The surface this binder covers is formed by two helices and their neighboring loops, with hydrocarbon side chains lying among charged ones. It belongs to a response regulator transcription factor from a Ktedonobacterales bacterium, and the sequence may be just one domain of the protein. The binder is a nanobody, numbered sequentially along its chain. All structures here are computed rather than measured, as is every verdict on whether binding rises, falls or holds.

Target sequence: MSYPASLTVLVADPDRAQQQIVAECLRSRYQVVAARSIAETVDVIARSRPQILLLELDMPDGDALPLVRKIREERSTQHMIIACVTRRSAIRDKVTGFQAGADDYIVKPINPETFLWRVVLLSRLRQLTY

Starting nanobody: EVQLVESGGGLVQAGGSLRLFCAASGFTVSDALMAWLRQAPGKRREWVALINREGFILYADSVKDRFTISRDNAKNTVSLQMNSLKPEDTAIYFCARYEGGGNYLWGQGTQVTVSS

This is the structural model for those sequences.
């Protein structure tokens, strides 16, 4: 049986191996959908209305950070849980990510043994749906 | 059969404006995610502005508040109004339709050159 209020996680990342690892970590508790570019991420958000976005900032079509800001500006998406999951590890990159509106910043590589719990804690902190 | 034809590029002084046009045939622009991308010398092609089927619009940080994407469904065109142009905006600008799987269908591109 699924959870009463199934949550959808969008994994926006161009790396197929990363996509597979994250999906395997999350599939026991979440519906997982994928995107591999900024354009695809925008398209999937419109179609799937995910509650949680795990976003790689370095996409094949460019920098995805502006999408974080735009999500926060739009009433229909402003409460989406957003974690940046990226190799960008400089302090300035992390500060910029949080200032844009990200709820978490996770530097790759992820730890597959604990990643599910990190996402669960994020969803509990941002439970704003009725 | 499906075509994207850009126009409106040219040489302009810094601080000036240009309007690019993209005429689409073989599909309806409002049924697709449409984008403008640019390729500056020595850089990879990167998105500048996009508009999806529902009218969601996104701009790159480098052009936000200076560029405006719009579409005219009656003429089946997508436009890019570029104000307050800077030498850093010098690039070939491409109109594109998102094809899925990380792929775009491209036009031939139009050169924009901004002199200081």
């Amino acid at each position: 049986m699924s959870y009463p209020a199934s949550l959808t996680v969008l994994v926006a990342d161009p790396d197929r191996a990363q996509q597979q690892i994250v999906a395997e970590c999350l599939r026991s508790r979440y519906q997982v959908v994928a995107a591999r570019s900024i354009a695809e991420t925008v398209d999937v958000i419109a179609r799937s209305r995910p509650q949680i976005l795990l976003l790689e900032l370095d996409m094949p079509d460019g920098d995805a950070l502006p999408l974080v800001r735009k999500i926060r500006e739009e009433r229909s998406t402003q409460h989406m849980i957003i974690a940046c999951v990226t190799r960008r590890s400089a302090i300035r990159d992390k500060v910029t990510g949080f200032q844009a509106g990200a709820d978490d910043y996770i530097v790759k590589p992820i730890n597959p043994e604990t990643f599910l719990w990190r996402v669960v804690l994020l969803s509990r902190l941002r439970q704003l749906t009725y | 059969e499906v075509q994207l034809v850009e126009s409106g590029g040219g040489l302009v002084q810094a601080g000036g404006s240009l309007r690019l046009f993209c005429a689409a045939s073989g599909f309806t622009v409002s049924d697709a995610l449409m984008a403008w991308l640019r390729q500056a010398p020595g850089k990879r092609r990167e998105w500048v502005a996009l508009i999806n089927r529902e009218g969601f619009i996104l701009y790159a940080d480098s052009v936000k508040d200076r560029f405006t994407i719009s579409r005219d469904n009656a003429k089946n065109t997508v436009s890019l109004q570029m104000n307050s142009l800077k030498p850093e905006d010098t690039a070939i600008y491409f109109c594109a339709r998102y094809e899925g799987g990380g792929n775009y269908l491209w036009g031939q591109g139009t050169q924009v050159t901004v002199s200081s």

In the starting model, the nanobody's CDR1 and CDR3 meet the helix carrying target A39, E40 and V42, while CDR2 reaches across to target P66, L67 and K70. Framework residue W47 lies against target I38 and the loop around target D61. Each variant is compared with its parent, the best design up to that point.

The first variant is L33E/F56L/L58R. In the parent, L33 of CDR1 rests on target A39 and V42, while in CDR2, F56 covers target V42, L67 and K70, and L58 covers P66, L67 and K70. Were the binder to take on these edits, the predicted result would be a large loss of binding. No reliable pose emerges. Placing charges against nonpolar surface is a plausible cause, though the edits cannot be judged separately.

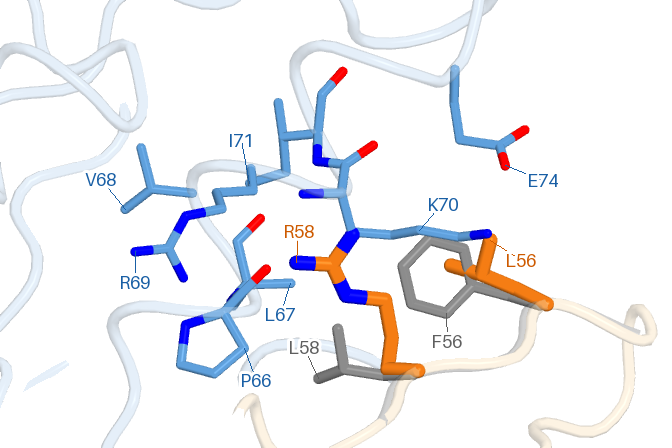
L58R and F56L, laid onto the parent's pose near target P66, L67 and K70, with old side chains gray, new ones orange and target residues blue. Each close-up shows one of several predicted models, with close polar atoms joined by dashes; the description keeps to bonds found in a majority of the models.

L33Y/G102L/Y104F pairs another edit of L33 with two in CDR3, where G102 grazes target S37 and E40, and Y104 lies against target A39 and D61, hydrogen bonding to the latter. This variant is likely to bind far less avidly than the parent. Its placement is uncertain. Phenylalanine lacks the hydroxyl that tyrosine can offer an aspartate, and the other edits add bulk, so any of them may be costly.

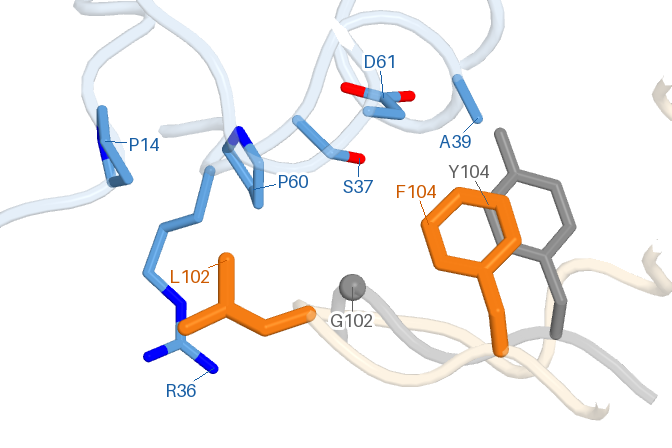
G102L and Y104F beside target S37, A39, P60 and D61.

L33I/N52V/E54V branches the side chain over target A39 and V42 and changes two CDR2 residues: N52, which brushes target V42 and A46, and E54, which brushes A46. For this variant, predicted binding is steady. I33 trades target V42 for D43, V52 settles against both, and V54 remains peripheral. Binder Y98 gains a hydrogen bond to target S37, but binder R44 and I57 lose theirs to target P60 and K70. Gains and losses may cancel, and the parent stays.

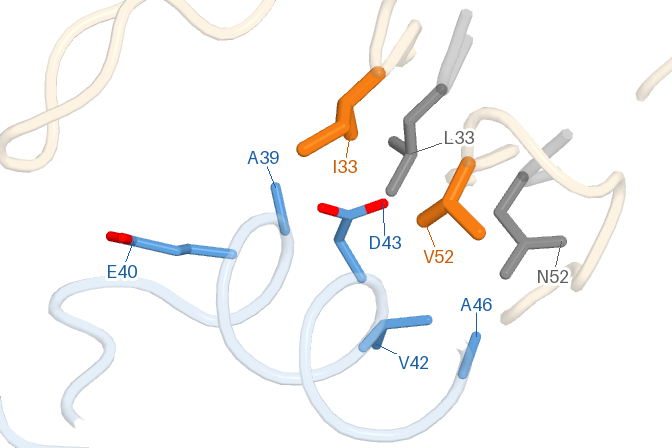
L33I and N52V near target A39, V42, D43 and A46.

Y104W alone replaces the tyrosine that meets target A39 and D61. The computed affinity it confers trails that of the parent by a wide margin. The model finds no convincing arrangement. Tryptophan is larger and holds its hydrogen bond donor elsewhere, which suggests that an aromatic ring alone does not satisfy this site.

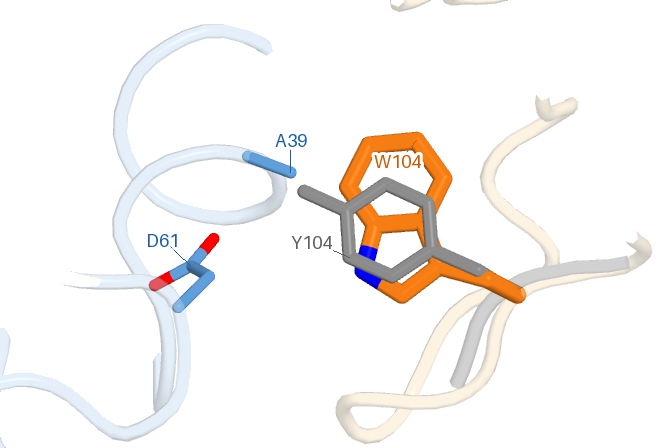
Y104W with target A39 and D61.

N52Y/I57E/Y98W alters the lightly engaged N52, the CDR2 residue I57, whose backbone hydrogen bonds to target K70, and Y98 of CDR3, which lies over target A39 and E40. In the prediction, the combination seems to diminish affinity sharply. There is no dependable pose to inspect, but the bigger side chains at 52 and 98 could crowd the helix.

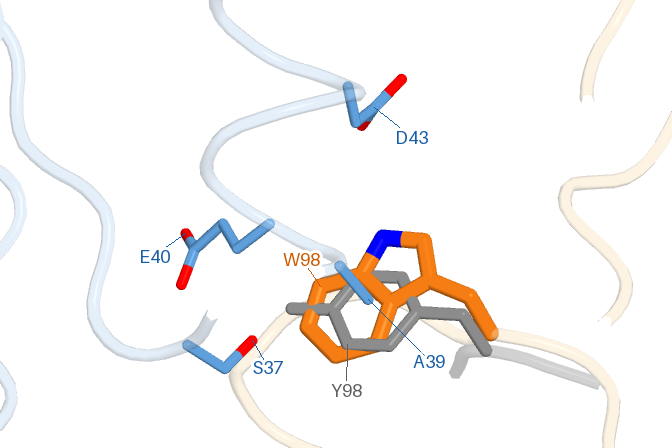
Y98W near target S37, A39, E40 and D43.

L50A/I57K/G101S changes I57 again, together with L50 of CDR2, which contacts target V42, and G101 of CDR3, which skims target R36 and E40. Were the binder to adopt this set, the expected result would be much weaker binding. The complex is not confidently modelled. Alanine may leave V42 less covered, lysine brings like charge toward K70, and serine may restrict the loop.

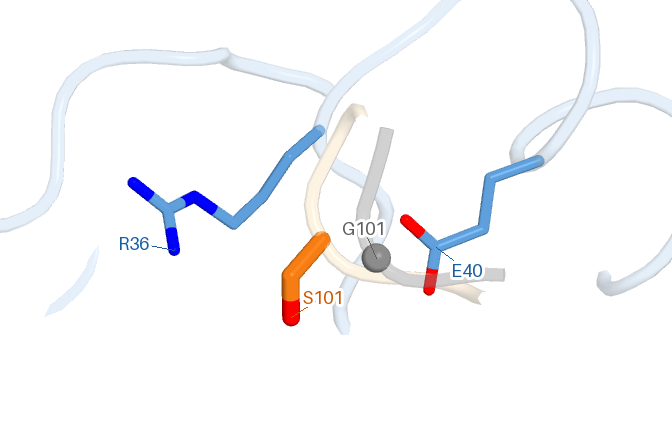
G101S beside target R36 and E40.

L33W/E54D/Y98F enlarges the residue over target A39 and V42, shortens the acid near A46, and removes the hydroxyl from the ring over A39 and E40. The variant is predicted to bind much less avidly than the parent. No trustworthy pose results. Tryptophan at 33 is the most drastic change and a reasonable suspect, but it is not tested alone.

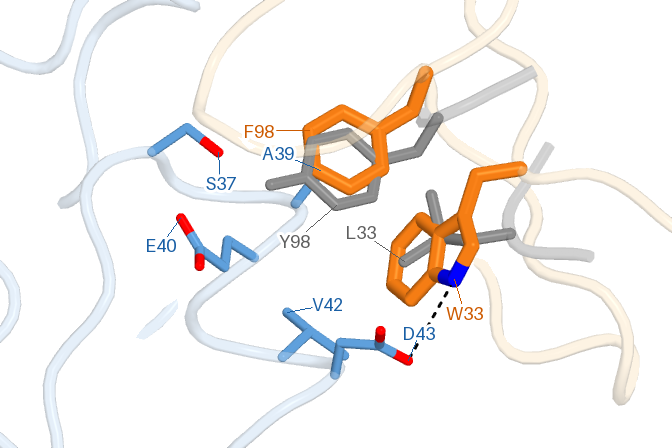
L33W and Y98F near target A39, E40, V42 and D43.

L33I now appears by itself, swapping the leucine on target A39 and V42 for its isomer. For L33I, modelled binding is lower. The isoleucine again leaves V42 for D43, and binder R44 loses its hydrogen bond to the backbone of target P60, although binder Y98 gains one to S37. Shape evidently matters even at equal size. The earlier N52V/E54V pair appears to have offset this cost, perhaps because V52 took over contact with V42.

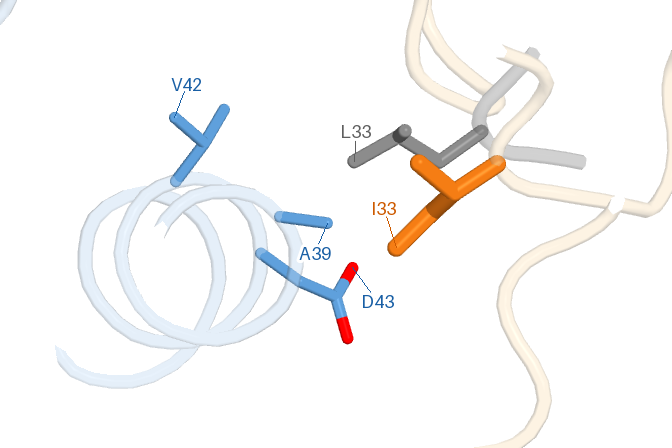
L33I with target A39, V42 and D43.

R53Y replaces a CDR2 arginine that only just reaches target D43 and R47. Its predicted affinity exceeds that of the parent. The tyrosine hydrogen bonds to D43 and lies against target A46. Binder L33 and Y98 now also touch D43, and binder E54 forms a salt bridge with target R49, while Y104 loses its packing against target D61. Fuller contact with the helix probably explains the gain, and this variant becomes the parent.

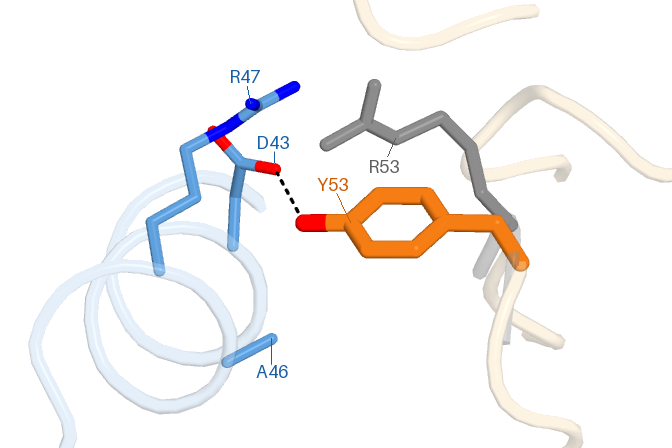
R53Y near target D43, A46 and R47.

L33R changes the leucine that now spans target A39, V42 and D43. By computation, it seems to diminish affinity severely, and the binder has no well-defined position. Although acidic residues are nearby, a long, charged side chain apparently cannot replace leucine's compact fit against alanine and valine.

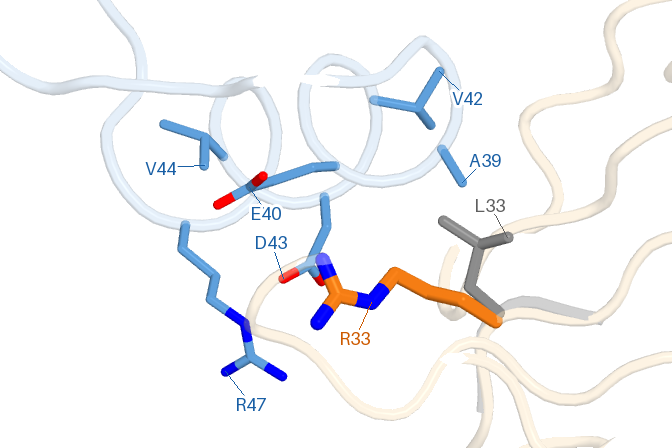
L33R laid onto the parent's pose near target A39, E40, V42 and D43.

N52F/I57L/Y104S involves the asparagine at the edge of target V42 and A46, the isoleucine whose backbone binds K70, and the tyrosine at A39 and D61. Were the binder to take these on, the modelled result would be a steep loss of binding. No pose is credible. Serine keeps a hydroxyl but probably lacks the reach for target D61, and phenylalanine may be too bulky at 52.

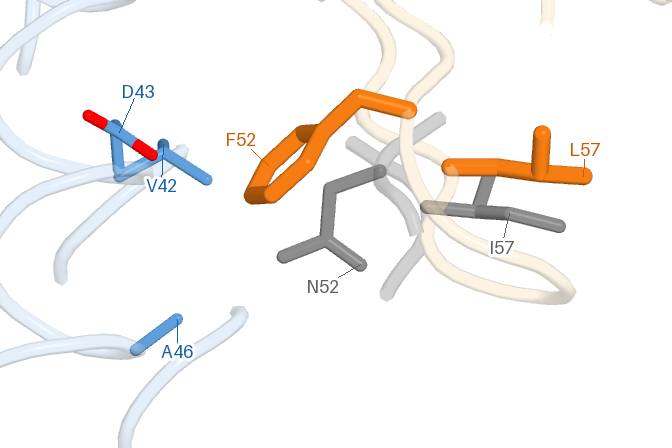
N52F and I57L with target V42, D43 and A46.

F56Y/L58I/Y104Q edits F56, now against target V42, L67, K70 and E74, along with L58 on P66, L67 and K70, and Y104 on A39 and D61. This variant is expected to bind far less avidly than the parent. With no secure pose, the cause is open: glutamine gives up the ring at 104, and isoleucine reshapes the contact at 58.

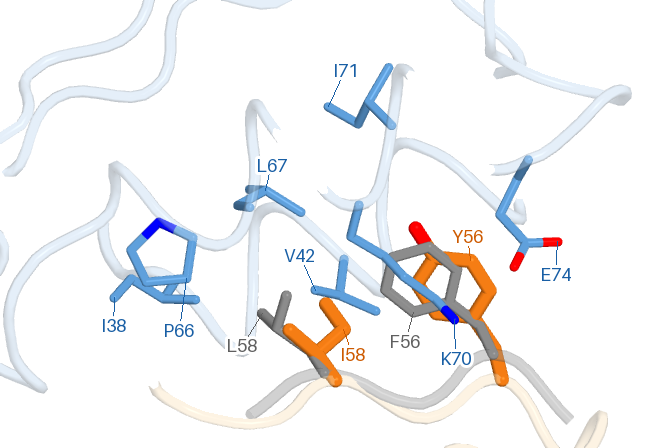
F56Y and L58I near target V42, P66, L67, K70 and E74.

Y53K/Y98H/N103D replaces the tyrosine on target D43 and A46, the tyrosine on A39, E40 and D43, and a CDR3 asparagine with no lasting target contact. For this set, computed binding is higher. H98 stays on A39 and E40 and hydrogen bonds to D43, while neither K53 nor D103 holds a contact. Binder Y104 regains its packing on target D61, and the salt bridge from binder E54 disappears. Histidine may take over the bond to D43, but no edit can be credited alone. All three pass into the new parent.

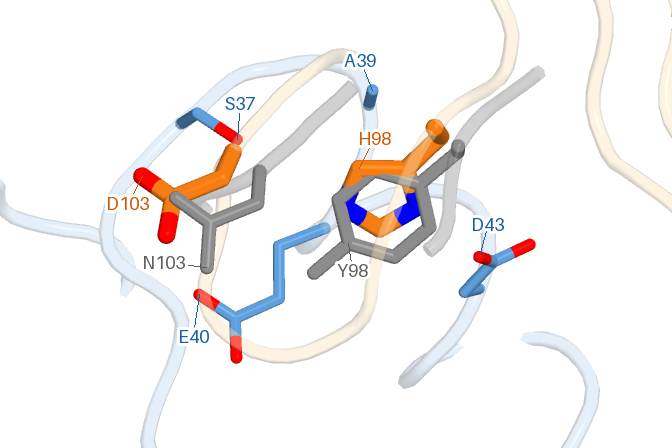
Y98H and N103D near target S37, A39, E40 and D43.

N52F/L58G/G102S changes N52, which now rests on target V42, L58 over P66, L67 and K70, and G102 at the fringe of S37 and E40. The predicted affinity falls far short of the parent's, and no clear pose is found. Glycine removes the whole side chain at 58, which probably uncovers a nonpolar patch, while a large ring again occupies 52.

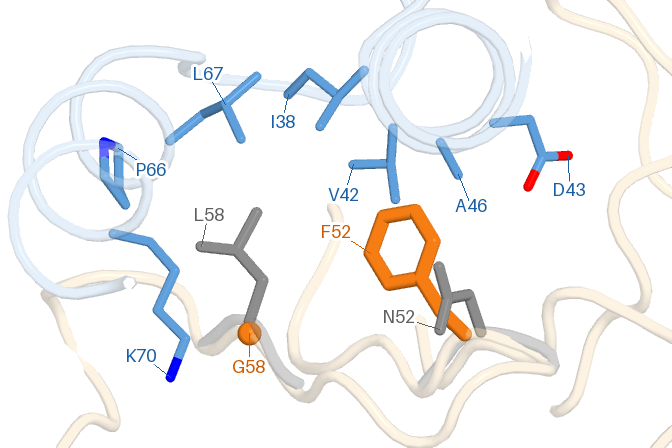
N52F and L58G laid onto the parent's pose near target V42, P66, L67 and K70.

N52S/F56L/G102N shrinks the residues on target V42 and on V42, L67 and K70, and gives a side chain to the glycine near S37 and E40. In the model, these edits seem to enhance affinity. S52 only brushes V42, L56 keeps just K70, and binder L50 leaves V42. Meanwhile N102 meets target P60, and the backbone of binder G101 hydrogen bonds to target S37. Better seating of CDR3 may outweigh the thinner CDR2 contact and the new proximity of binder E54 to the like-charged target D43. The edits are kept, and F56L, also present in the first variant, is evidently tolerated in this setting.

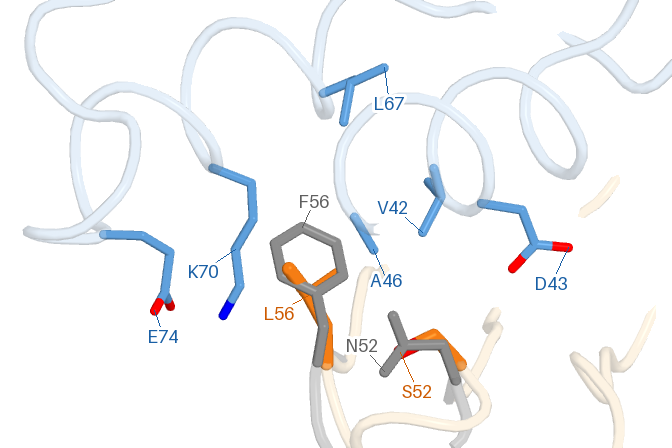
F56L and N52S near target V42, D43, L67 and K70.

This variant is the best overall. It differs from the start by N52S/R53K/F56L/Y98H/G102N/N103D, has a confidently modelled interface, and is predicted to bind far better than the starting nanobody.

Final nanobody: EVQLVESGGGLVQAGGSLRLFCAASGFTVSDALMAWLRQAPGKRREWVALISKEGLILYADSVKDRFTISRDNAKNTVSLQMNSLKPEDTAIYFCARHEGGNDYLWGQGTQVTVSS

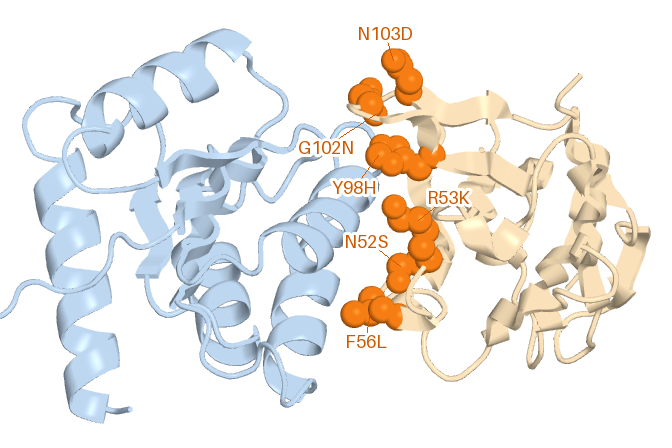
The final complex, with the target pale blue, the binder pale orange and side chains that differ from the start as orange spheres.

The predictions favor leucine at binder position 33, against target A39 and V42, and tyrosine at 104, hydrogen bonded to target D61. Single edits support both preferences. Keeping L58 on target P66, L67 and K70, and I57 with its backbone bond to K70, also looks prudent, though these were changed only in combinations. The unedited framework contributes too: binder W47 and R44 hold the loop around target P60 and D61, and binder D61 and K64 form salt bridges with target R69 and E73.

Around this core, the models favor a modest side chain at 52, histidine at 98 over target A39 and E40, and CDR3 contact with target S37 and P60, all on evidence from combined edits. Tyrosine helps at 53 but is not required, and leucine can serve at 56. The changes to avoid are arginine or isoleucine alone at 33 and tryptophan at 104 and, less certainly, large rings at 33 or 52 and any other replacement of L58 or Y104.